# Substitutions in a minibinder against a cyanobacterial HicB antitoxin

The target is a type II toxin-antitoxin system HicB family antitoxin from Cyanobacteriota, possibly one domain of it.

Target sequence: MLEYKGYTAEIEVDIQAGVLHGRVRDIQDVVTFEAETAAELERKFRRCIDVYLEFCQETQQEPNRPGLQPDSKTIALKATPDLCRAADHAGKSIDSWAQDVLSEAARRSLEPFA

Starting minibinder: PSIYEELKERADKEYEKNKEKNENGPFFINSKTEGDIVYVLIVLKPEALKEAIKVVKKEYPNYKLKKLYTIDTKDSGGYIDIFLELEKVN

Predicted complex (target, then binder):
């Protein structure tokens, strides 16, 4: 996981472009960068953060910060017939099944290739 | 056919025009307005970042940054691409 000045980034391989695509996490603005190799990732990330902060400073815009992360928020899901059937098949309540599936998907989404 | 590609083509034409005169400067700025959004492509030598931002601020004083893309174009004579989406503040 890359970290710089309080920011972190997700990395994705863009097969068609042949590059590593990075996106700064947990901010509302969309801030991205590219690197051709894993060795360049940190340098490109630091540069993109420095560019973002310089722009905000020069334009008197408050930079988004990943200050308060999404904390223990409750989400509401509509229990569709398919979700109910999947939970029943797994022998779980809909709440338990949904929590397990979403937690696993979130965990996979947060893990880098490496 | 993306807006980035359209603005990049404009920047490339400016680069070729200035190359014949040996007058390529530290940055090129091209933009396109669509409603309340301005798309700005800055092609710059990294050391000219502050100067380029000041030009963008002067041209678009009532806009704020919503998206920033740093694009690697290493074979471009030391220039990098910064593509911005600015949104009008009202």
């Amino acid at each position: 996981m890359l970290e710089y000045k309080g920011y972190t980034a997700e990395i994705e391989v863009d097969i068609q472009a042949g590059v590593l695509h990075g996106r700064v996490r947990d901010i509302q603005d969309v801030v991205t960068f590219e690197a051709e190799t894993a060795a360049e990732l940190e340098r490109k990330f630091r540069r993109c953060i420095d560019v973002y902060l310089e722009f905000c400073q020069e334009t008197q815009q408050e930079p988004n910060r990943p200050g308060l992360q999404p904390d223990s928020k409750t989400i509401a899901l509509k229990a569709t017939p398919d979700l109910c059937r999947a939970a029943d098949h797994a022998g779980k309540s809909i709440d338990s099944w949904a929590q397990d599936v979403l937690s696993e998907a979130a965990r996979r989404s947060l893990e880098p290739f490496a | 056919p993306s807006i980035y590609e359209e603005l990049k083509e404009r920047a490339d034409k400016e680069y070729e025009k200035n190359k014949e005169k040996n007058e390529n400067g530290p940055f090129f700025i091209n933009s396109k307005t669509e409603g309340d959004i301005v798309y700005v492509l800055i092609v710059l030598k990294p050391e000219a970042l502050k100067e380029a931002i000041k030009v963008v601020k002067k041209e678009y004083p009532n806009y704020k940054l919503k998206k920033l893309y740093t694009i690697d174009t290493k074979d471009s004579g030391g220039y990098i691409d910064i593509f911005l989406e600015l949104e009008k503040v009202n």

All structures and binding effects described here are computed predictions, not experimental measurements.

## Round 1: K74R

K74R is predicted to bind about as well as the starting design, which remains the working design. Binder Lys74, in a loop, only grazes target Glu36, and arginine finds no steady partner. Nearby, binder Asp72 escapes the like charges of target Glu36 and Glu40 and pairs with target Arg43, without evident benefit.

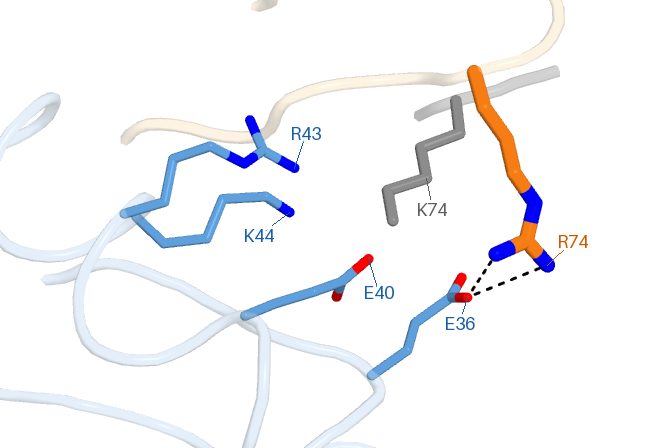
K74R near target Glu36, Glu40, Arg43 and Lys44, with the old side chain gray, the new one orange and target residues blue. Throughout, dashed lines are the polar contacts of just the one model drawn; the text follows the consensus of the predictions, so the two can differ.

## Round 2: K66I

With K66I, the binder is predicted to bind worse, so lysine stays. Either residue at this position in the binder's third strand makes a backbone hydrogen bond with target Val30. The contacts leave the decline unexplained.

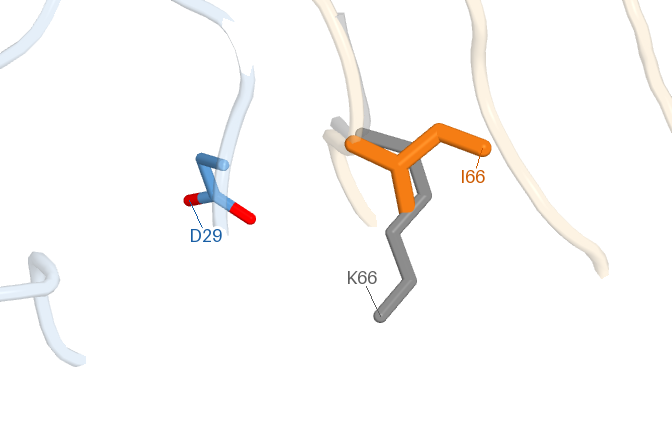
K66I beside target Asp29.

## Round 3: L49G/K54L/K57E

L49G/K54L/K57E is predicted to bind far worse and is discarded. All three substitutions lie in the binder's second helix, where Leu49 packs against target Val51 and Glu54, Lys54 skims target Glu58, and Lys57 hydrogen-bonds to that glutamate's backbone and touches target Thr59.

The variant cannot be reliably placed on the target. Glycine removes packing and tends to destabilize helices, while glutamate brings negative charge toward an acidic surface. Either could contribute.

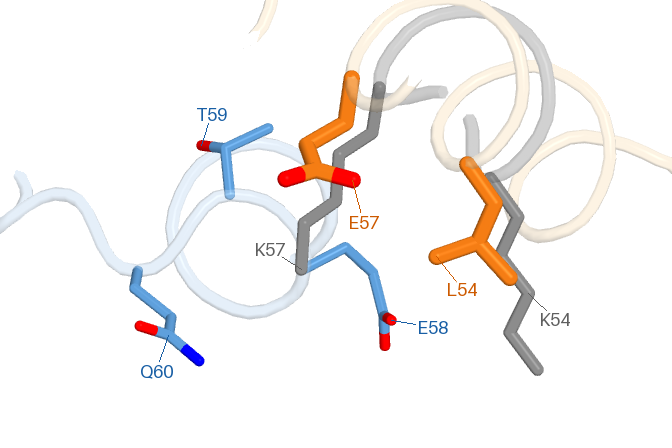
K57E and K54L with target Glu58, Thr59 and Gln60.

## Round 4: S31E/I71F/K74Y

S31E/I71F/K74Y leaves predicted binding essentially unchanged and is not kept. Binder position 31, in the first strand, has no lasting target contact before or after. Phe71, in the third strand, brushes target Glu34 just as isoleucine does, and Tyr74 engages nothing steadily. These positions appear peripheral.

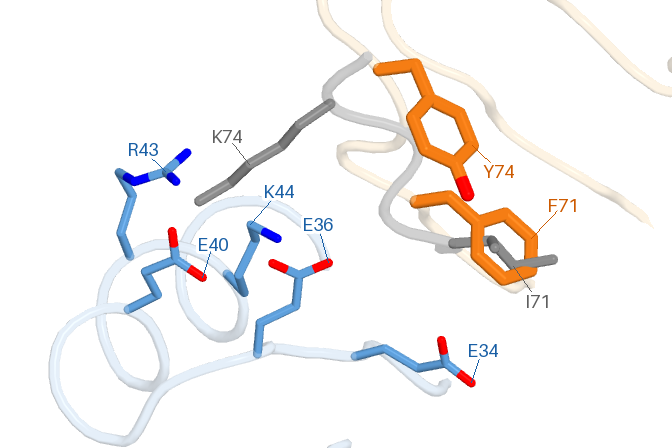
K74Y and I71F near target Glu34, Glu36, Glu40, Arg43 and Lys44.

## Round 5: D72E

D72E is predicted to bind better and becomes the working design. In the binder's third strand, Asp72 forms a salt bridge with target Lys44 but sits close to the target's acidic Glu36 and Glu40. Glutamate, one carbon longer, bridges to target Arg43 and Arg47, while packing against Lys44 and making a backbone hydrogen bond with it.

The extra reach may suit this basic patch, and binder Tyr69 and Thr70 also gain contacts. Relief of repulsion is probably not the whole explanation, since that also occurs in rounds 1 and 4.

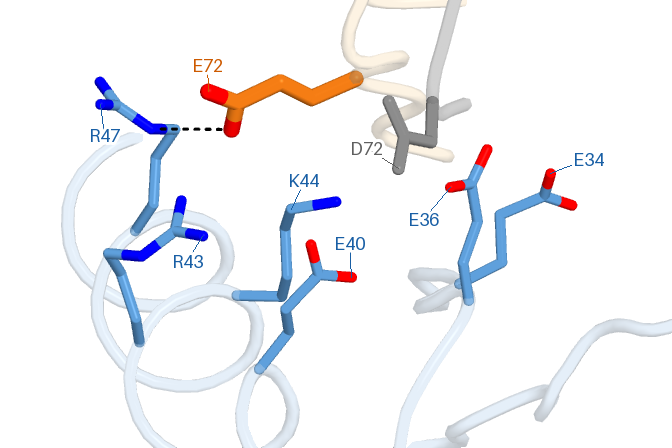
D72E among target Glu34, Glu36, Glu40, Arg43, Lys44 and Arg47.

## Round 6: I53E/K54H/L68I

The I53E/K54H/L68I variant is predicted to bind much worse and is dropped. Helical binder Ile53 packs against target Glu54, Phe55 and Glu58. Glutamate keeps these neighbors but puts a negative charge beside two others, making repulsion a plausible, though unisolated, cause.

Binder His54 stays marginal. Binder Ile68 preserves the strand's backbone bonds to target Val30 and Thr32 and adds packing on target Val31 and Phe55.

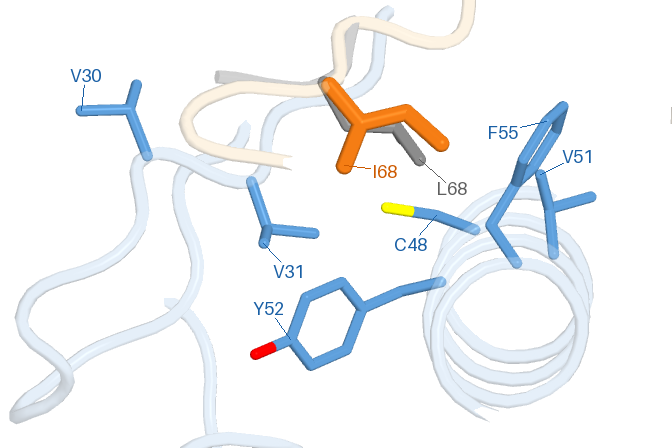
L68I with target Val30, Val31, Cys48, Val51, Tyr52 and Phe55.

## Round 7: K74A

K74A is predicted to bind no differently, so the working design stands. Like lysine, binder Ala74 lies at the edge of contact with target Glu36, suggesting that the positive charge contributes little.

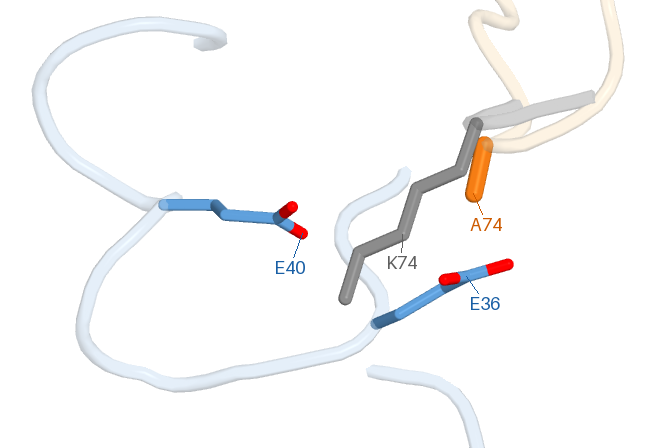
K74A near target Glu36 and Glu40.

## Round 8: Y69A

Carrying Y69A, the binder is predicted to bind better, and this becomes the working design. Binder Tyr69, in the third strand, lies against target Thr32, Phe33 and Glu34 and hydrogen-bonds to Glu34. Alanine retains only a faint touch on Thr32.

Lost contacts do not explain an improvement. Perhaps the bulky ring hinders the fit between binder and target strands.

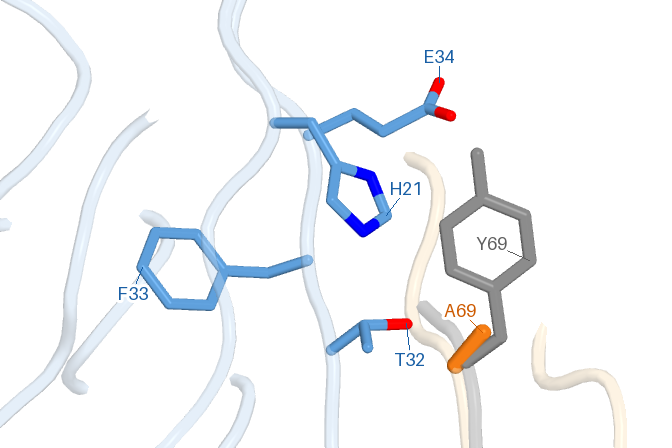
Y69A with target His21, Thr32, Phe33 and Glu34.

## Round 9: T73L

T73L makes no appreciable difference to predicted binding and is set aside. In the binder's loop, Thr73 scarcely reaches target Glu36, and leucine has no stable contact. Binder Lys74 gains a salt bridge to Glu36 while binder Glu72 loses its backbone bond with target Lys44, changes that may offset each other.

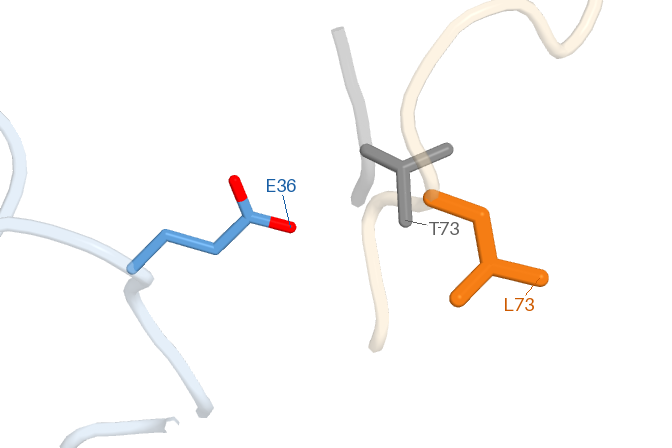
T73L near target Glu36.

## Round 10: T70V/T73L/K74A

T70V/T73L/K74A is predicted to bind better, and all three substitutions enter the working design. The binder shifts on the target. In its third strand, Thr70 has a backbone bond to target Thr32 and packs on target Cys48 and Val51. Val70 bonds to both target Val30 and Thr32 and nestles against target Val31, Cys48 and Tyr52. Binder Leu73 and Ala74 now make backbone hydrogen bonds with target Lys44.

Valine replaces threonine's hydroxyl with a methyl group, which should suit this hydrophobic patch. Although both loop substitutions are neutral singly, valine is never tested alone, so the credit belongs to the combination.

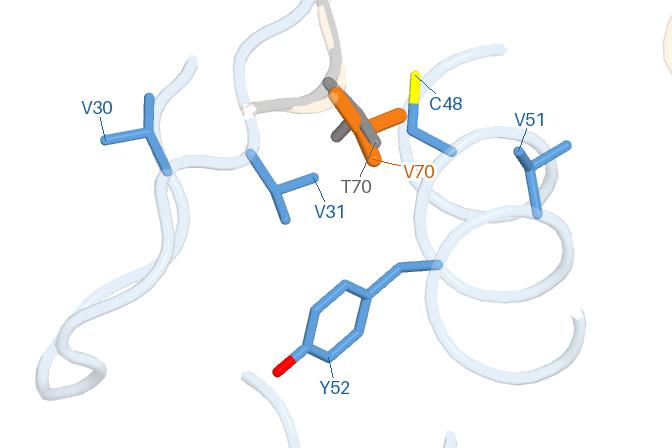
T70V with target Val30, Val31, Cys48, Val51 and Tyr52, the old binder laid onto the new pose.

## Round 11: L73I

Predicted binding holds level with L73I, and leucine stays. Binder position 73 keeps its backbone hydrogen bond with target Lys44, so side-chain branching seems unimportant here.

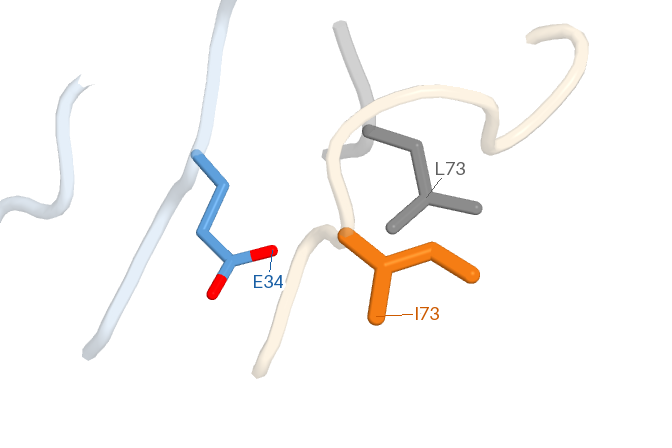
L73I near target Glu34.

## Round 12: P1M/A74P/Y79L

P1M/A74P/Y79L is predicted to bind worse and is not adopted. Binder loop positions 1 and 79 have no steady target contact in either form. Binder Ala74 packs on target Glu34 and makes a backbone bond with target Lys44, whereas proline rests only against target Glu36.

The pose moves, and binder Pro46 loses target Arg47 and Val51. Proline's rigid backbone at 74 may be responsible, though the other substitutions cannot be excluded.

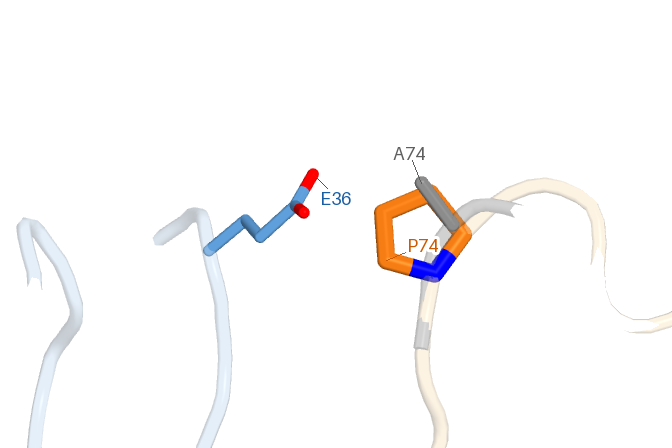
A74P beside target Glu36, the old binder laid onto the new pose.

## Round 13: L73Y

With L73Y, the binder is predicted to bind much as before, and the working design is unchanged. Even an aromatic residue at binder position 73 preserves the backbone bond with target Lys44, again suggesting a permissive site.

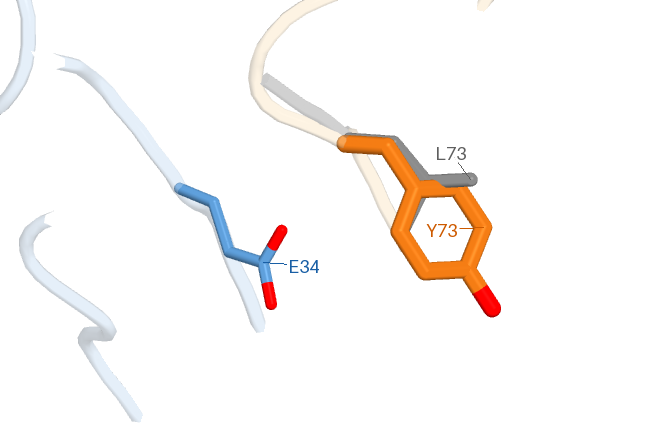
L73Y near target Glu34.

## Round 14: L49K

L49K is predicted to bind worse, so leucine is retained. Helical binder Leu49 packs on target Glu54 and Phe55. Lysine forms a salt bridge with Glu54 and touches target Val51 but gives up Phe55, while binder Pro46 and Lys57 also lose packing. The new charge pair apparently cannot replace leucine's hydrophobic fit.

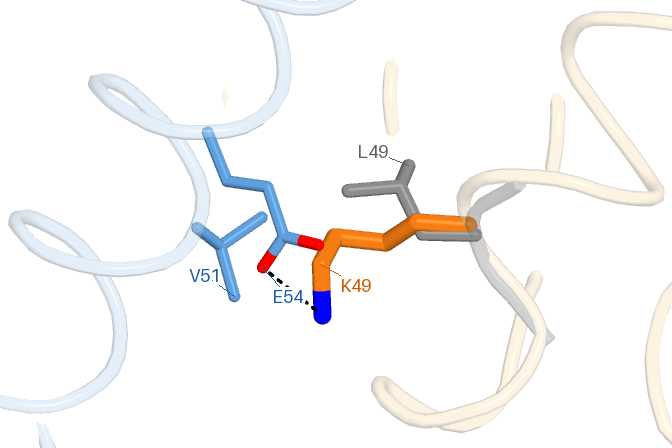
L49K with target Val51 and Glu54, the old binder laid onto the new pose.

## Round 15: V70I/E72S/L84M

V70I/E72S/L84M is predicted to bind about equally well and is not carried forward. Binder Ile70 keeps its backbone bonds and trades target Cys48 for Val51. Met84, in the binder's fourth strand, covers target Phe55 as leucine does.

Binder Ser72 loses the salt bridge to target Arg47 but keeps backbone bonds with target Thr32 and Glu34. In this pose, strand pairing may matter more than charge, unless the other substitutions compensate.

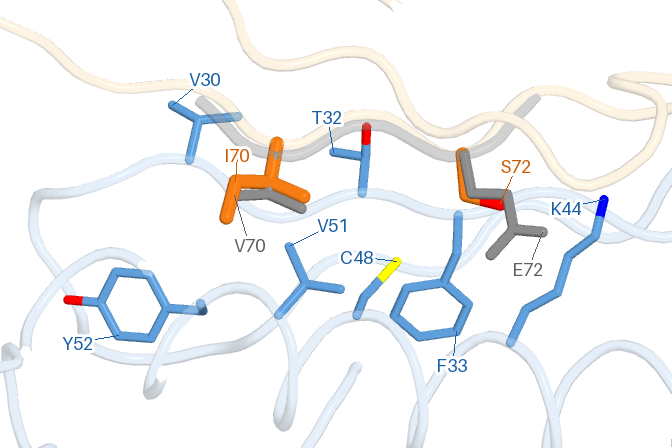
V70I and E72S with target Val30, Thr32, Phe33, Lys44, Cys48, Val51 and Tyr52.

## Round 16: L65G

The L65G variant is predicted to bind worse and is rejected. Leu65, in the binder's third strand, packs against target Gln61, which glycine hardly reaches. Lost packing and a more flexible strand could both contribute.

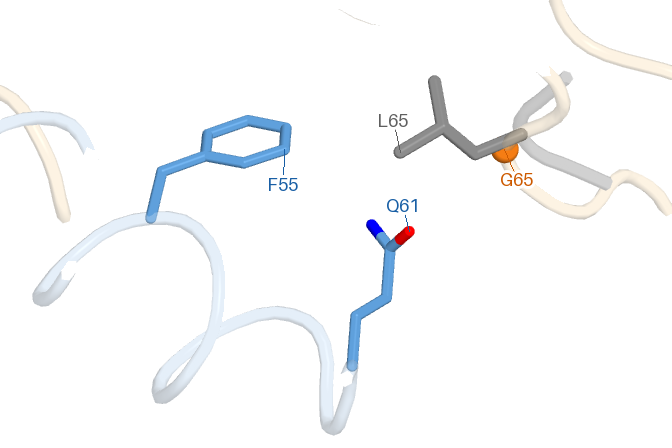
L65G near target Phe55 and Gln61.

## What the predictions favor

The best design carries Y69A/T70V/D72E/T73L/K74A. It is predicted to bind far better than the start, with a confidently modelled interface.

Final sequence: PSIYEELKERADKEYEKNKEKNENGPFFINSKTEGDIVYVLIVLKPEALKEAIKVVKKEYPNYKLKKLAVIELADSGGYIDIFLELEKVN

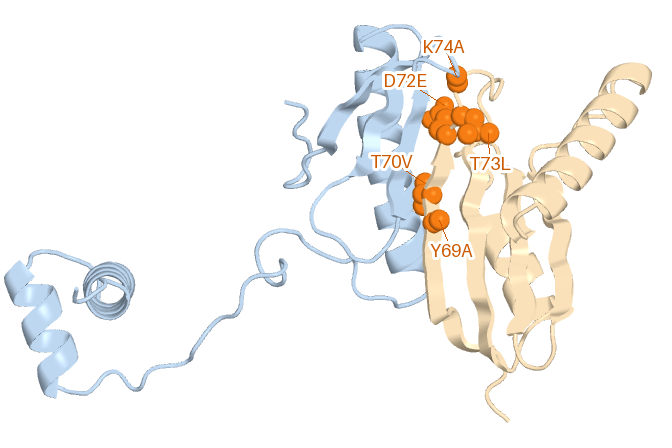
The final complex, with the target pale blue, the binder pale orange and side chains that differ from the start as orange spheres.

The predictions favor a binder strand whose positions 68, 70 and 72 pair through their backbones with target Val30, Thr32 and Glu34. Along it, they prefer alanine to tyrosine at 69 and accommodate valine or isoleucine at 70, facing target Val31 and Tyr52. Glutamate surpasses aspartate at 72, near target Lys44 and Arg47, though serine is tolerated in one combination.

Hydrophobic packing supplies much of the rest: binder Leu49, Ile53, Leu68, Ile82 and Leu84 surround target Phe55, and binder Pro46 and Ile80 meet target Arg47 and Val51. Binder loop positions 73 and 74 accept varied side chains.

The predictions argue against lysine at binder position 49, glycine at 65 and isoleucine at 66. Less certainly, because these appear only in combinations, they discourage glycine at 49, proline at 74, and acidic residues at 53 or 57, close to the target's acidic helix face.